The starting design was a 64-residue minibinder directed at a MaoC-like domain-containing protein from Chloroflexota. All structures and binding changes reported here were predicted by computation, and none was observed experimentally.

Target sequence: MEYLEDQEEKRIQALEPGDKFTTRWGTMSEGMIDSFVRLLGLDHPLFLSDEYAKKLGFKSRVSTGILTFGYMMGLLYKAGLLRDGIYMGTDKCTHRLPVFPGDMIRGEIELLDKRVTSKGDRIVVHYHWQVRNQNDEIVSDGINTCMFPATW

Starting design: MTEEEKLYEKIVSFAQKIVRESPDVKDEEVKKTLAKNQIEYAKDKKGIDLSDKFDELLEILLNV

Modelled complex:
């Protein structure tokens, strides 16, 4: 599995089905969760209160699954892989394990297929993504569809 | 090697890789949180108490 930091800018146009990549690690900080919850009005006590979350059996309040996905996308953009792309959608998004403040995550992707549009000027890509935590556990996964210029 | 020693070696190796592969994990507070998480993981998920290894693990991570 190739680490993106130590290579020339990778572009998804140069990849083939079966190719795999991983991002750098990012920290899911207390402030990140607070800002995201405030921005979107996701003020469920599960995301805000350790005491509430503990009554439900968690060790602390949890991040939202939507933030986990968004942060993974940001890590992919920081690595340059998704440059010039238009995100079209996500299928089969599953959140498997909670992500807590202070946890670290990274994205791992596999290109599933790539096709050229009928006009020849774009490619449509499907890739499987997984979010992995600092304990080598998969916390979320799904399949994204993106459209890119056919040349780069 | 004992099961405890095997687990600790795996923890050290993986945590060092995380620090090495992420520039933003260089902050001392982030490394402390990572070390704490690994000790908690060992106890909660593997049933192995590595609490006496925390200072050693943190020192290793500070020097990656």
């Amino acid at each position: 599995m190739e680490y993106l930091e130590d290579q020339e800018e990778k572009r998804i146009q140069a990849l083939e089905p079966g190719d795999k990549f991983t991002t750098r690690w990012g920290t899911m900080s207390e402030g990140m969760i607070d800002s995201f919850v405030r921005l979107l009005g996701l003020d469920h006590p599960l995301f805000l209160s350790d005491e509430y979350a503990k009554k439900l059996g968690f060790k602390s309040r949890v991040s939202t699954g939507i933030l986990t996905f968004g942060y993974m996308m940001g890590l992919l953009y920081k690595a340059g892989l998704l440059r010039d792309g238009i995100y079209m959608g996500t299928d089969k998004c599953t959140h498997r394990l909670p992500v807590f403040p202070g946890d670290m995550i990274r994205g791992e992707i596999e290109l599933l297929d790539k096709r050229v549009t009928s006009k020849g000027d774009r490619i449509v890509v499907h890739y499987h993504w997984q979010v992995r935590n600092q304990n080598d556990e998969i916390v979320s996964d799904g399949i994204n569809t993106c459209m890119f210029p056919a040349t780069w | 090697m004992t099961e405890e020693e095997k687990l600790y070696e795996k923890i050290v190796s993986f945590a060092q890789k995380i620090v090495r592969e992420s520039p933003d994990v260089k902050d001392e507070e982030v490394k402390k949180t990572l070390a704490k998480n690994q000790i908690e993981y060992a106890k909660d998920k593997k049933g192995i108490d590595l609490s006496d290894k925390f200072d050693e693990l943190l020192e290793i991570l500070l020097n990656v």

The binder lay against the target with two helices and the loop between them. From the first helix, Phe14 and Ile18 rested on target Trp25 and Gln134, while Glu21 reached target Tyr3 and Arg106. In the loop, Ser22 and Pro23 met target Trp25 and Arg24. The second helix ran past target Gly102, Met104, Gln134 and Asn135, and its Glu40 and Lys45 formed salt bridges with target Lys59 and Glu137. A script chose each swap and applied it to the best design so far, called the parent sequence.

The first swap was Glu21Lys. The glutamate had formed a salt bridge with target Arg106 and had both packed against and made a backbone hydrogen bond to target Tyr3. Binding was predicted to be far weaker than in the parent sequence. The variant could not be placed reliably on the target, perhaps because the charge reversal turned an attraction to Arg106 into repulsion.

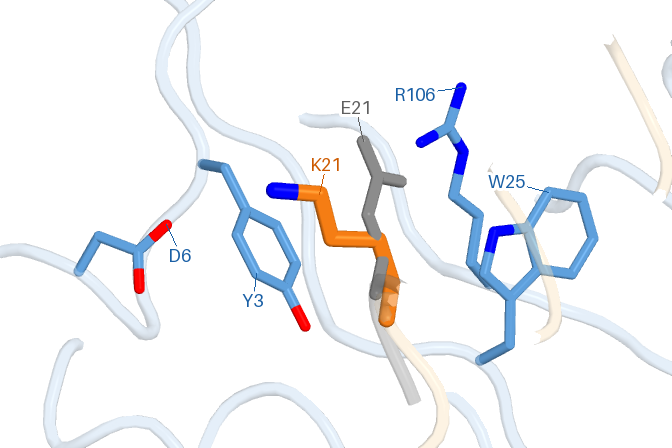
Glu21Lys overlaid on the earlier pose, with the old side chain gray, the new one orange, and target Tyr3, Asp6, Trp25 and Arg106 blue. These views use one predicted model apiece and draw its polar contacts as dashes; the text goes by what most predictions agree on, which may be fewer bonds.

Ser22Ile replaced a loop serine that lay against target Trp25 and hydrogen-bonded to its backbone. The modelled interface was much less stable, and no dependable pose emerged. Isoleucine lacks a hydroxyl and is bulkier, so it may have both lost the bond and crowded the loop.

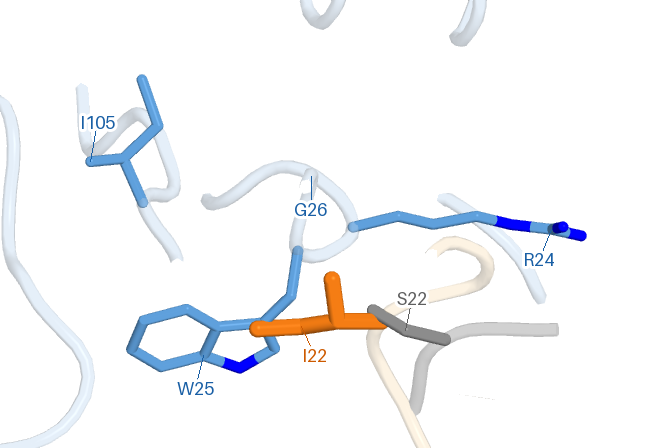
Ser22Ile overlaid on the earlier pose, near target Arg24, Trp25 and Gly26.

Asn37Arg altered a second-helix residue that hydrogen-bonded to target Gln134 and Asn135. Set against the parent sequence, the variant was a stronger predicted binder. The arginine still packed on Gln134, and it added a salt bridge with target Asp103 and a hydrogen bond to the backbone of target Pro101. Binder Phe14 gained contact with Asn135, while binder Leu34 lost target Met104. The long, positive side chain probably reached partners that asparagine could not. Arg37 was carried forward.

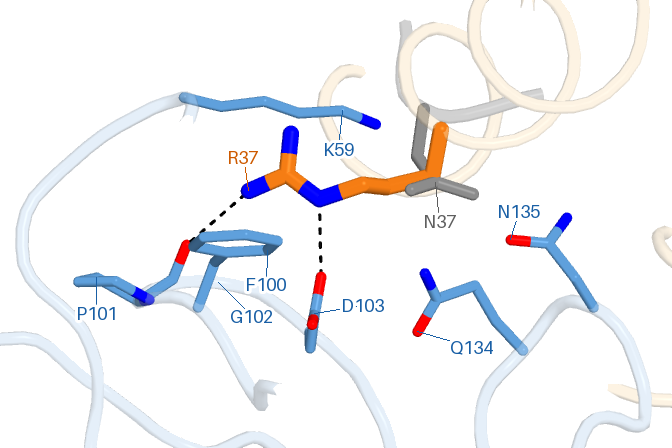
Asn37Arg among target Pro101, Asp103, Gln134 and Asn135.

Gln38Ser shortened the neighbouring glutamine, which in the new parent sequence hydrogen-bonded to target Asn135 and the backbone of target Gln134. The prediction was essentially no change in affinity. Serine only grazed Asn135, and binder Phe14 lost its contact there, suggesting that the glutamine's bonds contributed little net stability. The swap was not kept.

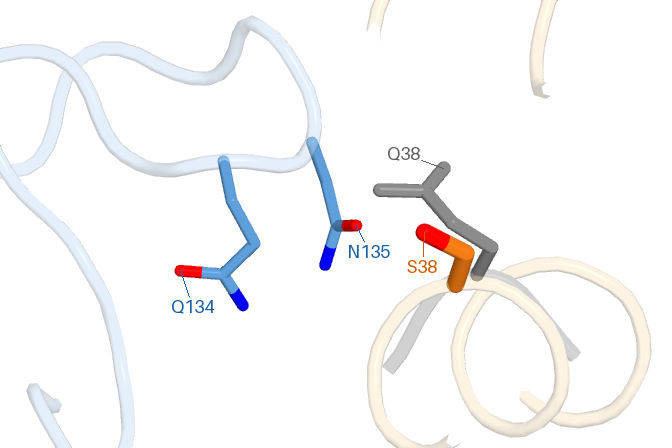
Gln38Ser beside target Gln134 and Asn135.

Gln38Met exchanged the same hydrogen-bonding amide for a flexible, nonpolar side chain. Computed binding stayed about level. Methionine made only slight contact with target Gln134 and Asn135, and both the Phe14 contact with Asn135 and the salt bridge from binder Lys45 to target Glu137 disappeared. These interactions seemed dispensable, and the parent sequence was retained.

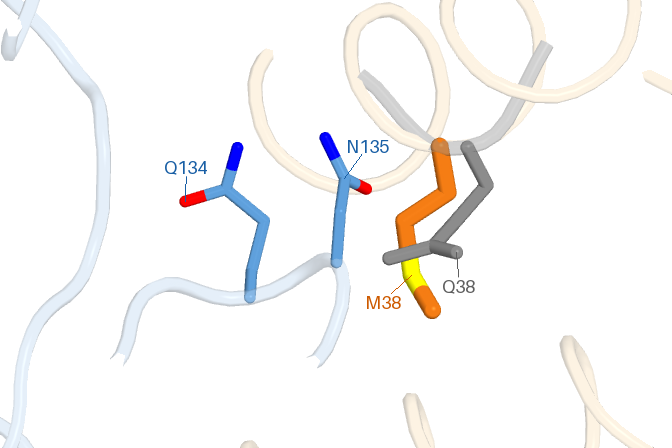
Gln38Met beside target Gln134 and Asn135.

Glu21Phe returned to the first helix, where the glutamate now only brushed target Tyr3 and Arg106. The swap was expected to weaken the complex greatly, and the binder's position became uncertain. Such faint contacts did not explain so large an effect, although a bulky, uncharged ring may suit the surroundings of Arg106 less well than an acid.

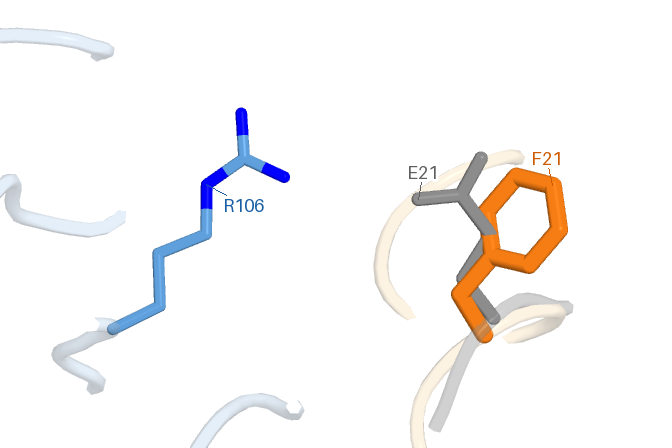
Glu21Phe overlaid on the earlier pose, near target Arg106.

Ile18Phe enlarged a first-helix residue nestled against target Trp25, Met104 and Gln134. The variant's computed hold on the target was far weaker than that of the parent sequence, and it had no reliable pose. Both side chains are hydrophobic, so the likely difficulty was fitting a rigid ring into a space sized for isoleucine.

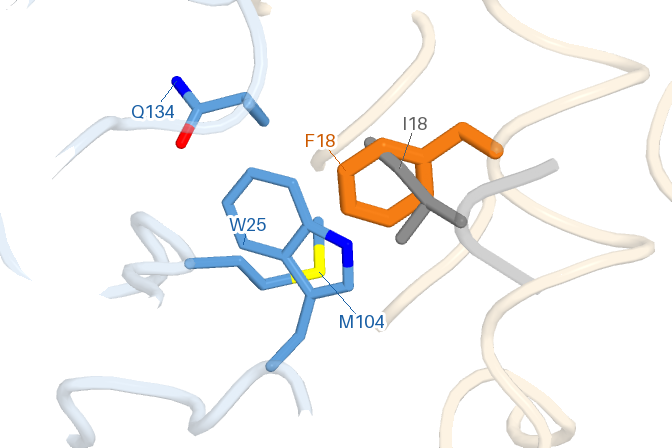
Ile18Phe with target Trp25, Met104 and Gln134.

Arg37Thr removed the arginine that engaged target Pro101, Asp103 and Gln134. The interface was predicted to be much less stable, and no convincing arrangement was found. Short and neutral, threonine could not form the salt bridge and presumably fell short of the Pro101 backbone.

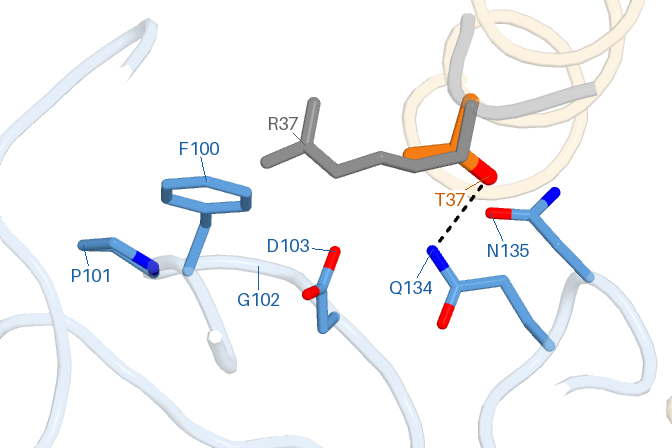
Arg37Thr near target Pro101, Asp103 and Gln134.

Gln38Tyr put an aromatic ring in place of the glutamine bonded to target Gln134 and Asn135. Compared with the parent sequence, this was a far weaker predicted binder, with no well-defined placement. Since serine and methionine had been tolerated, the ring's bulk was a likelier cause than the missing hydrogen bonds.

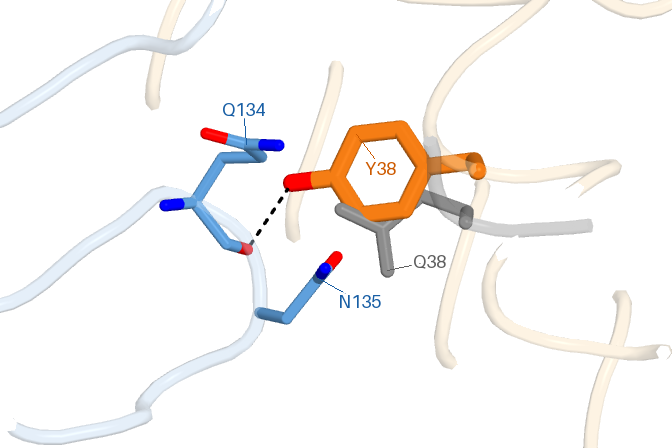
Gln38Tyr beside target Gln134 and Asn135.

Asp24Trp changed a binder loop residue that had made only glancing contact with target Arg24. The computed affinity was about the same. Tryptophan packed against that arginine, but at this apparently peripheral site the contact may only have offset the loss of a complementary charge. The swap was not adopted.

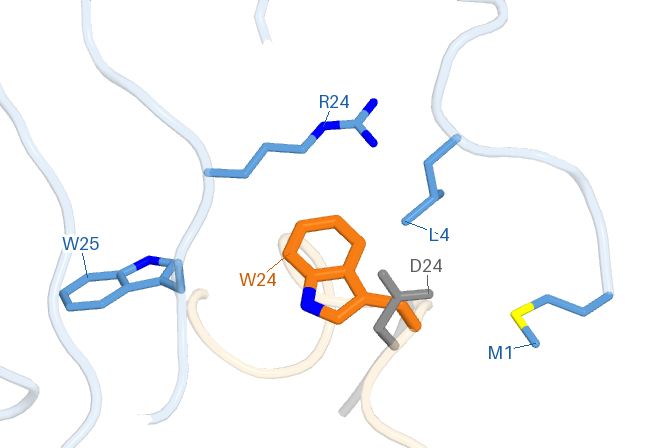
Asp24Trp near target Met1, Leu4, Arg24 and Trp25.

Ile18Leu moved the branch point of the side chain lying on target Trp25, Met104 and Gln134. Predicted binding scarcely shifted. Leucine kept the same partners, although binder Phe14 lost target Asn135. Together with the phenylalanine variant, this suggested a site suited to medium-sized aliphatic residues. Isoleucine stayed in the parent sequence.

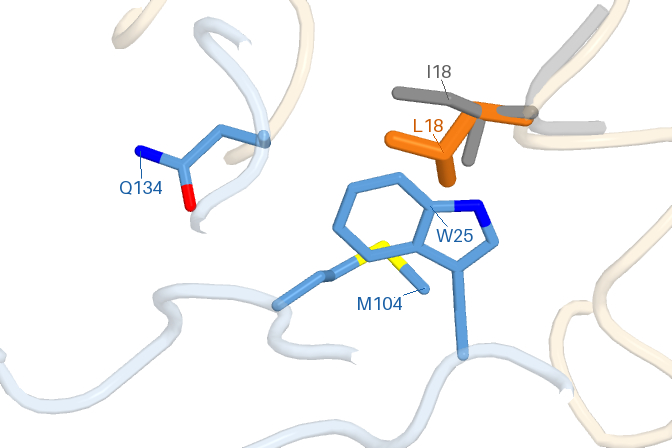
Ile18Leu with target Trp25, Met104 and Gln134.

Gln38Glu converted the amide bonded to target Gln134 and Asn135 into an acid of nearly the same shape. The swap was expected to weaken the complex severely, and the binding geometry was left unresolved. Charge was the probable cause, since a carboxylate is costly to shield from water and would be repelled by backbone oxygens and possibly by nearby target Asp136 and Glu137.

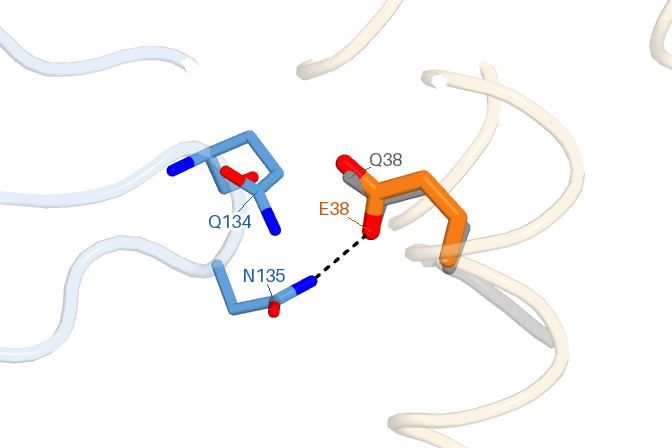
Gln38Glu beside target Gln134 and Asn135.

Glu40Ile replaced the second-helix glutamate that paired with target Lys59. In this variant, the modelled association was far weaker than in the parent sequence, and no trustworthy pose was obtained. Loss of the salt bridge was a plausible reason, perhaps compounded by placing a nonpolar group beside the lysine's charge.

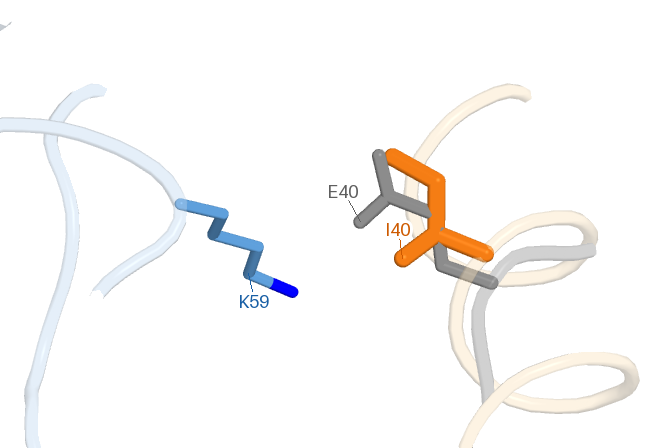
Glu40Ile opposite target Lys59.

Pro23Tyr altered a loop proline that no longer made any consistent contact with the target. The resulting interface was predicted to be more stable. Tyrosine packed against target Arg24, Leu75 and Lys78, and its backbone hydrogen-bonded to that of target Trp25. Binder Glu21 also gained a backbone bond to Trp25, binder Asp24 bonded to target Thr27, and binder Val30 met target Met104. The ring probably covered unused surface, while removing proline freed a backbone NH and may have let the loop settle. Tyr23 joined Arg37 in the parent sequence.

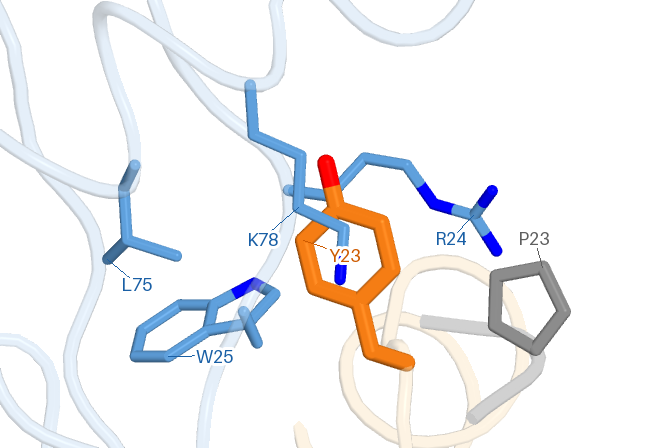
Pro23Tyr with target Arg24, Trp25, Leu75 and Lys78, the earlier binder overlaid on the new pose.

Glu21Asp shortened the acid whose contact was now a backbone-to-backbone hydrogen bond with target Trp25. Set against the parent sequence, the variant was a roughly equivalent predicted binder and was not kept. Aspartate preserved that bond, though it lay near the like charge of target Glu5. Alongside the lysine and phenylalanine variants, made on earlier parents, this suggested that negative charge mattered more here than length.

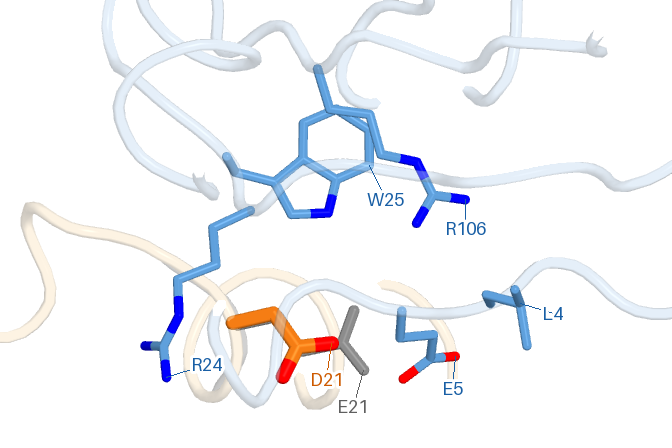
Glu21Asp near target Glu5, Arg24, Trp25 and Arg106.

Tyr41Ile exchanged a second-helix ring that rested on target Asn135 and Glu137. The prediction was a large loss of affinity. Isoleucine touched Asn135 but not Glu137, and binder Phe14 came away from target Trp25 and Asn135. A branched, nonpolar side chain seemed a poor substitute for a flat ring on this polar surface, with effects that spread to the first helix.

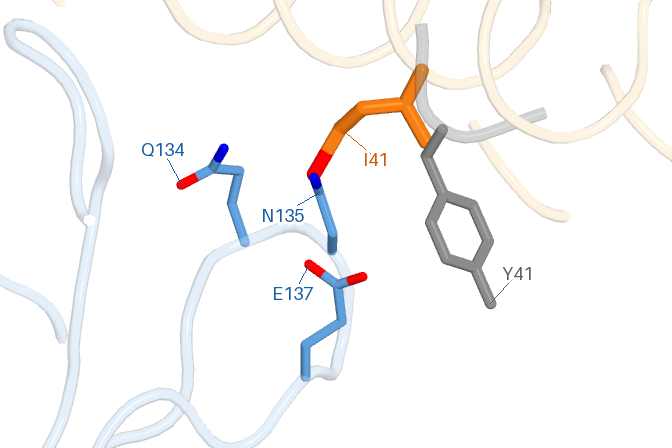
Tyr41Ile near target Gln134, Asn135 and Glu137.

Lys45Arg changed the basic residue that formed a salt bridge with target Glu137. Modelled binding held steady. Arginine made the same bridge and apparently offered nothing further, so lysine was retained.

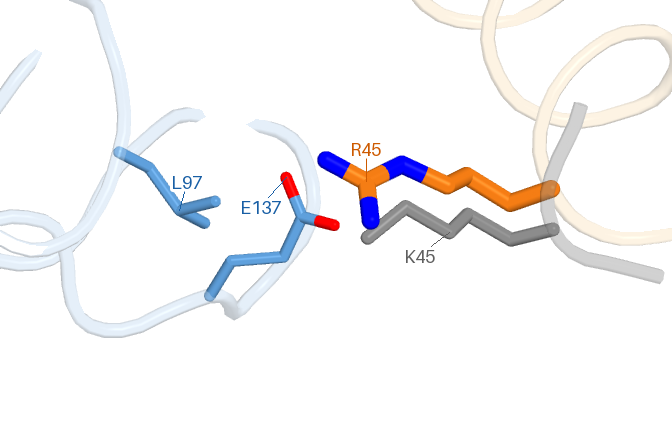
Lys45Arg near target Leu97 and Glu137.

Leu34Lys introduced a charge where leucine had packed against target Met104 and Gln134. The swap was expected to weaken the complex sharply, and the variant lacked a credible pose. Lysine probably disrupted the nonpolar packing and brought its charge into a sheltered site without a partner.

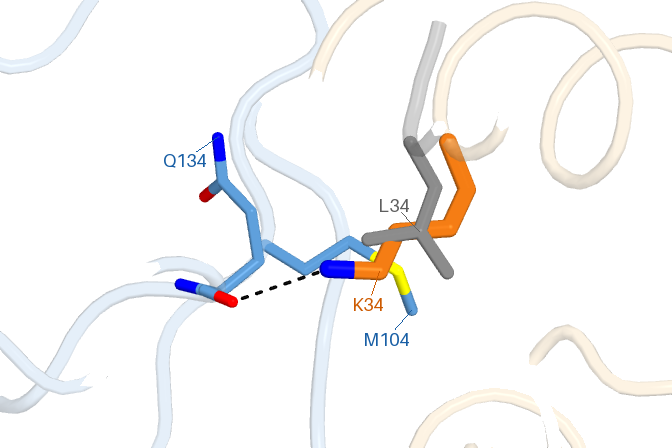
Leu34Lys with target Met104 and Gln134.

Tyr41His placed a smaller ring where tyrosine had lain on target Asn135 and Glu137. The variant's predicted binding was stronger than that of the parent sequence. Histidine kept both contacts, while binder Gln38 lost its bond to Asn135 and binder Lys45 its bridge to Glu137. The contacts thus did not explain the gain, though a compact, polar ring may fit this surface better. His41 was kept.

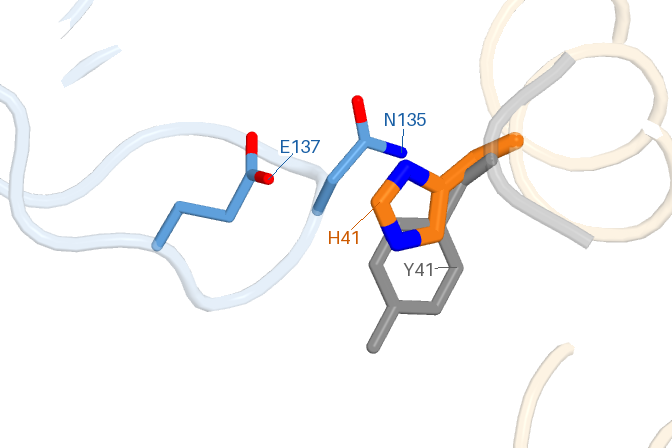
Tyr41His against target Asn135 and Glu137.

The best design overall combined Pro23Tyr, Asn37Arg and Tyr41His. It was predicted to bind far better than the starting design, and its interface was modelled with confidence.

Final design: MTEEEKLYEKIVSFAQKIVRESYDVKDEEVKKTLAKRQIEHAKDKKGIDLSDKFDELLEILLNV

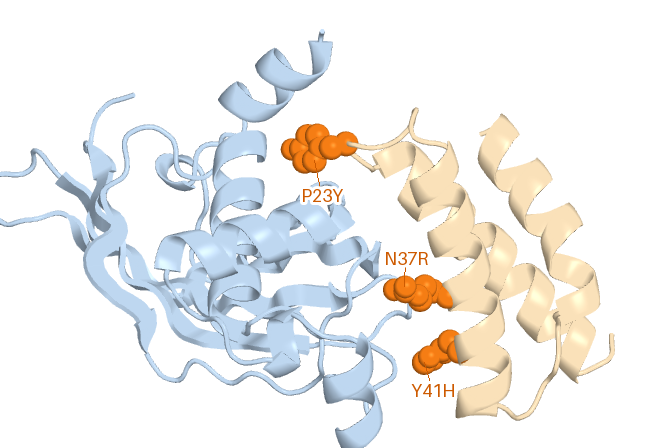
The final complex, with the target pale blue, the binder pale orange, and side chains differing from the start shown as orange spheres.

Taken together, the predictions favored a nonpolar centre flanked by matched charges. Around target Trp25, Met104 and Gln134, the binder was best served by isoleucine or leucine at position 18 and leucine at 34, with the untested Phe14 packing alongside. The preferred charges were arginine at 37 for target Asp103 and the Pro101 backbone, glutamate at 40 for target Lys59, and an acid at 21 near target Arg106. In the loop, the models favored serine at 22 and tyrosine at 23, whose ring reached target Leu75 and Lys78 while its backbone paired with Trp25. Position 41 did best with a flat, polar ring, histidine above all, against target Asn135 and Glu137.

Positions 24 and 45 accepted the swaps tried without predicted benefit, and position 38 accepted neutral, nonaromatic side chains. The predictions argued against aromatic bulk at 18, 21 and 38, lysine at 21 and 34, an acid at 38, threonine at 37, and isoleucine at 22, 40 and 41.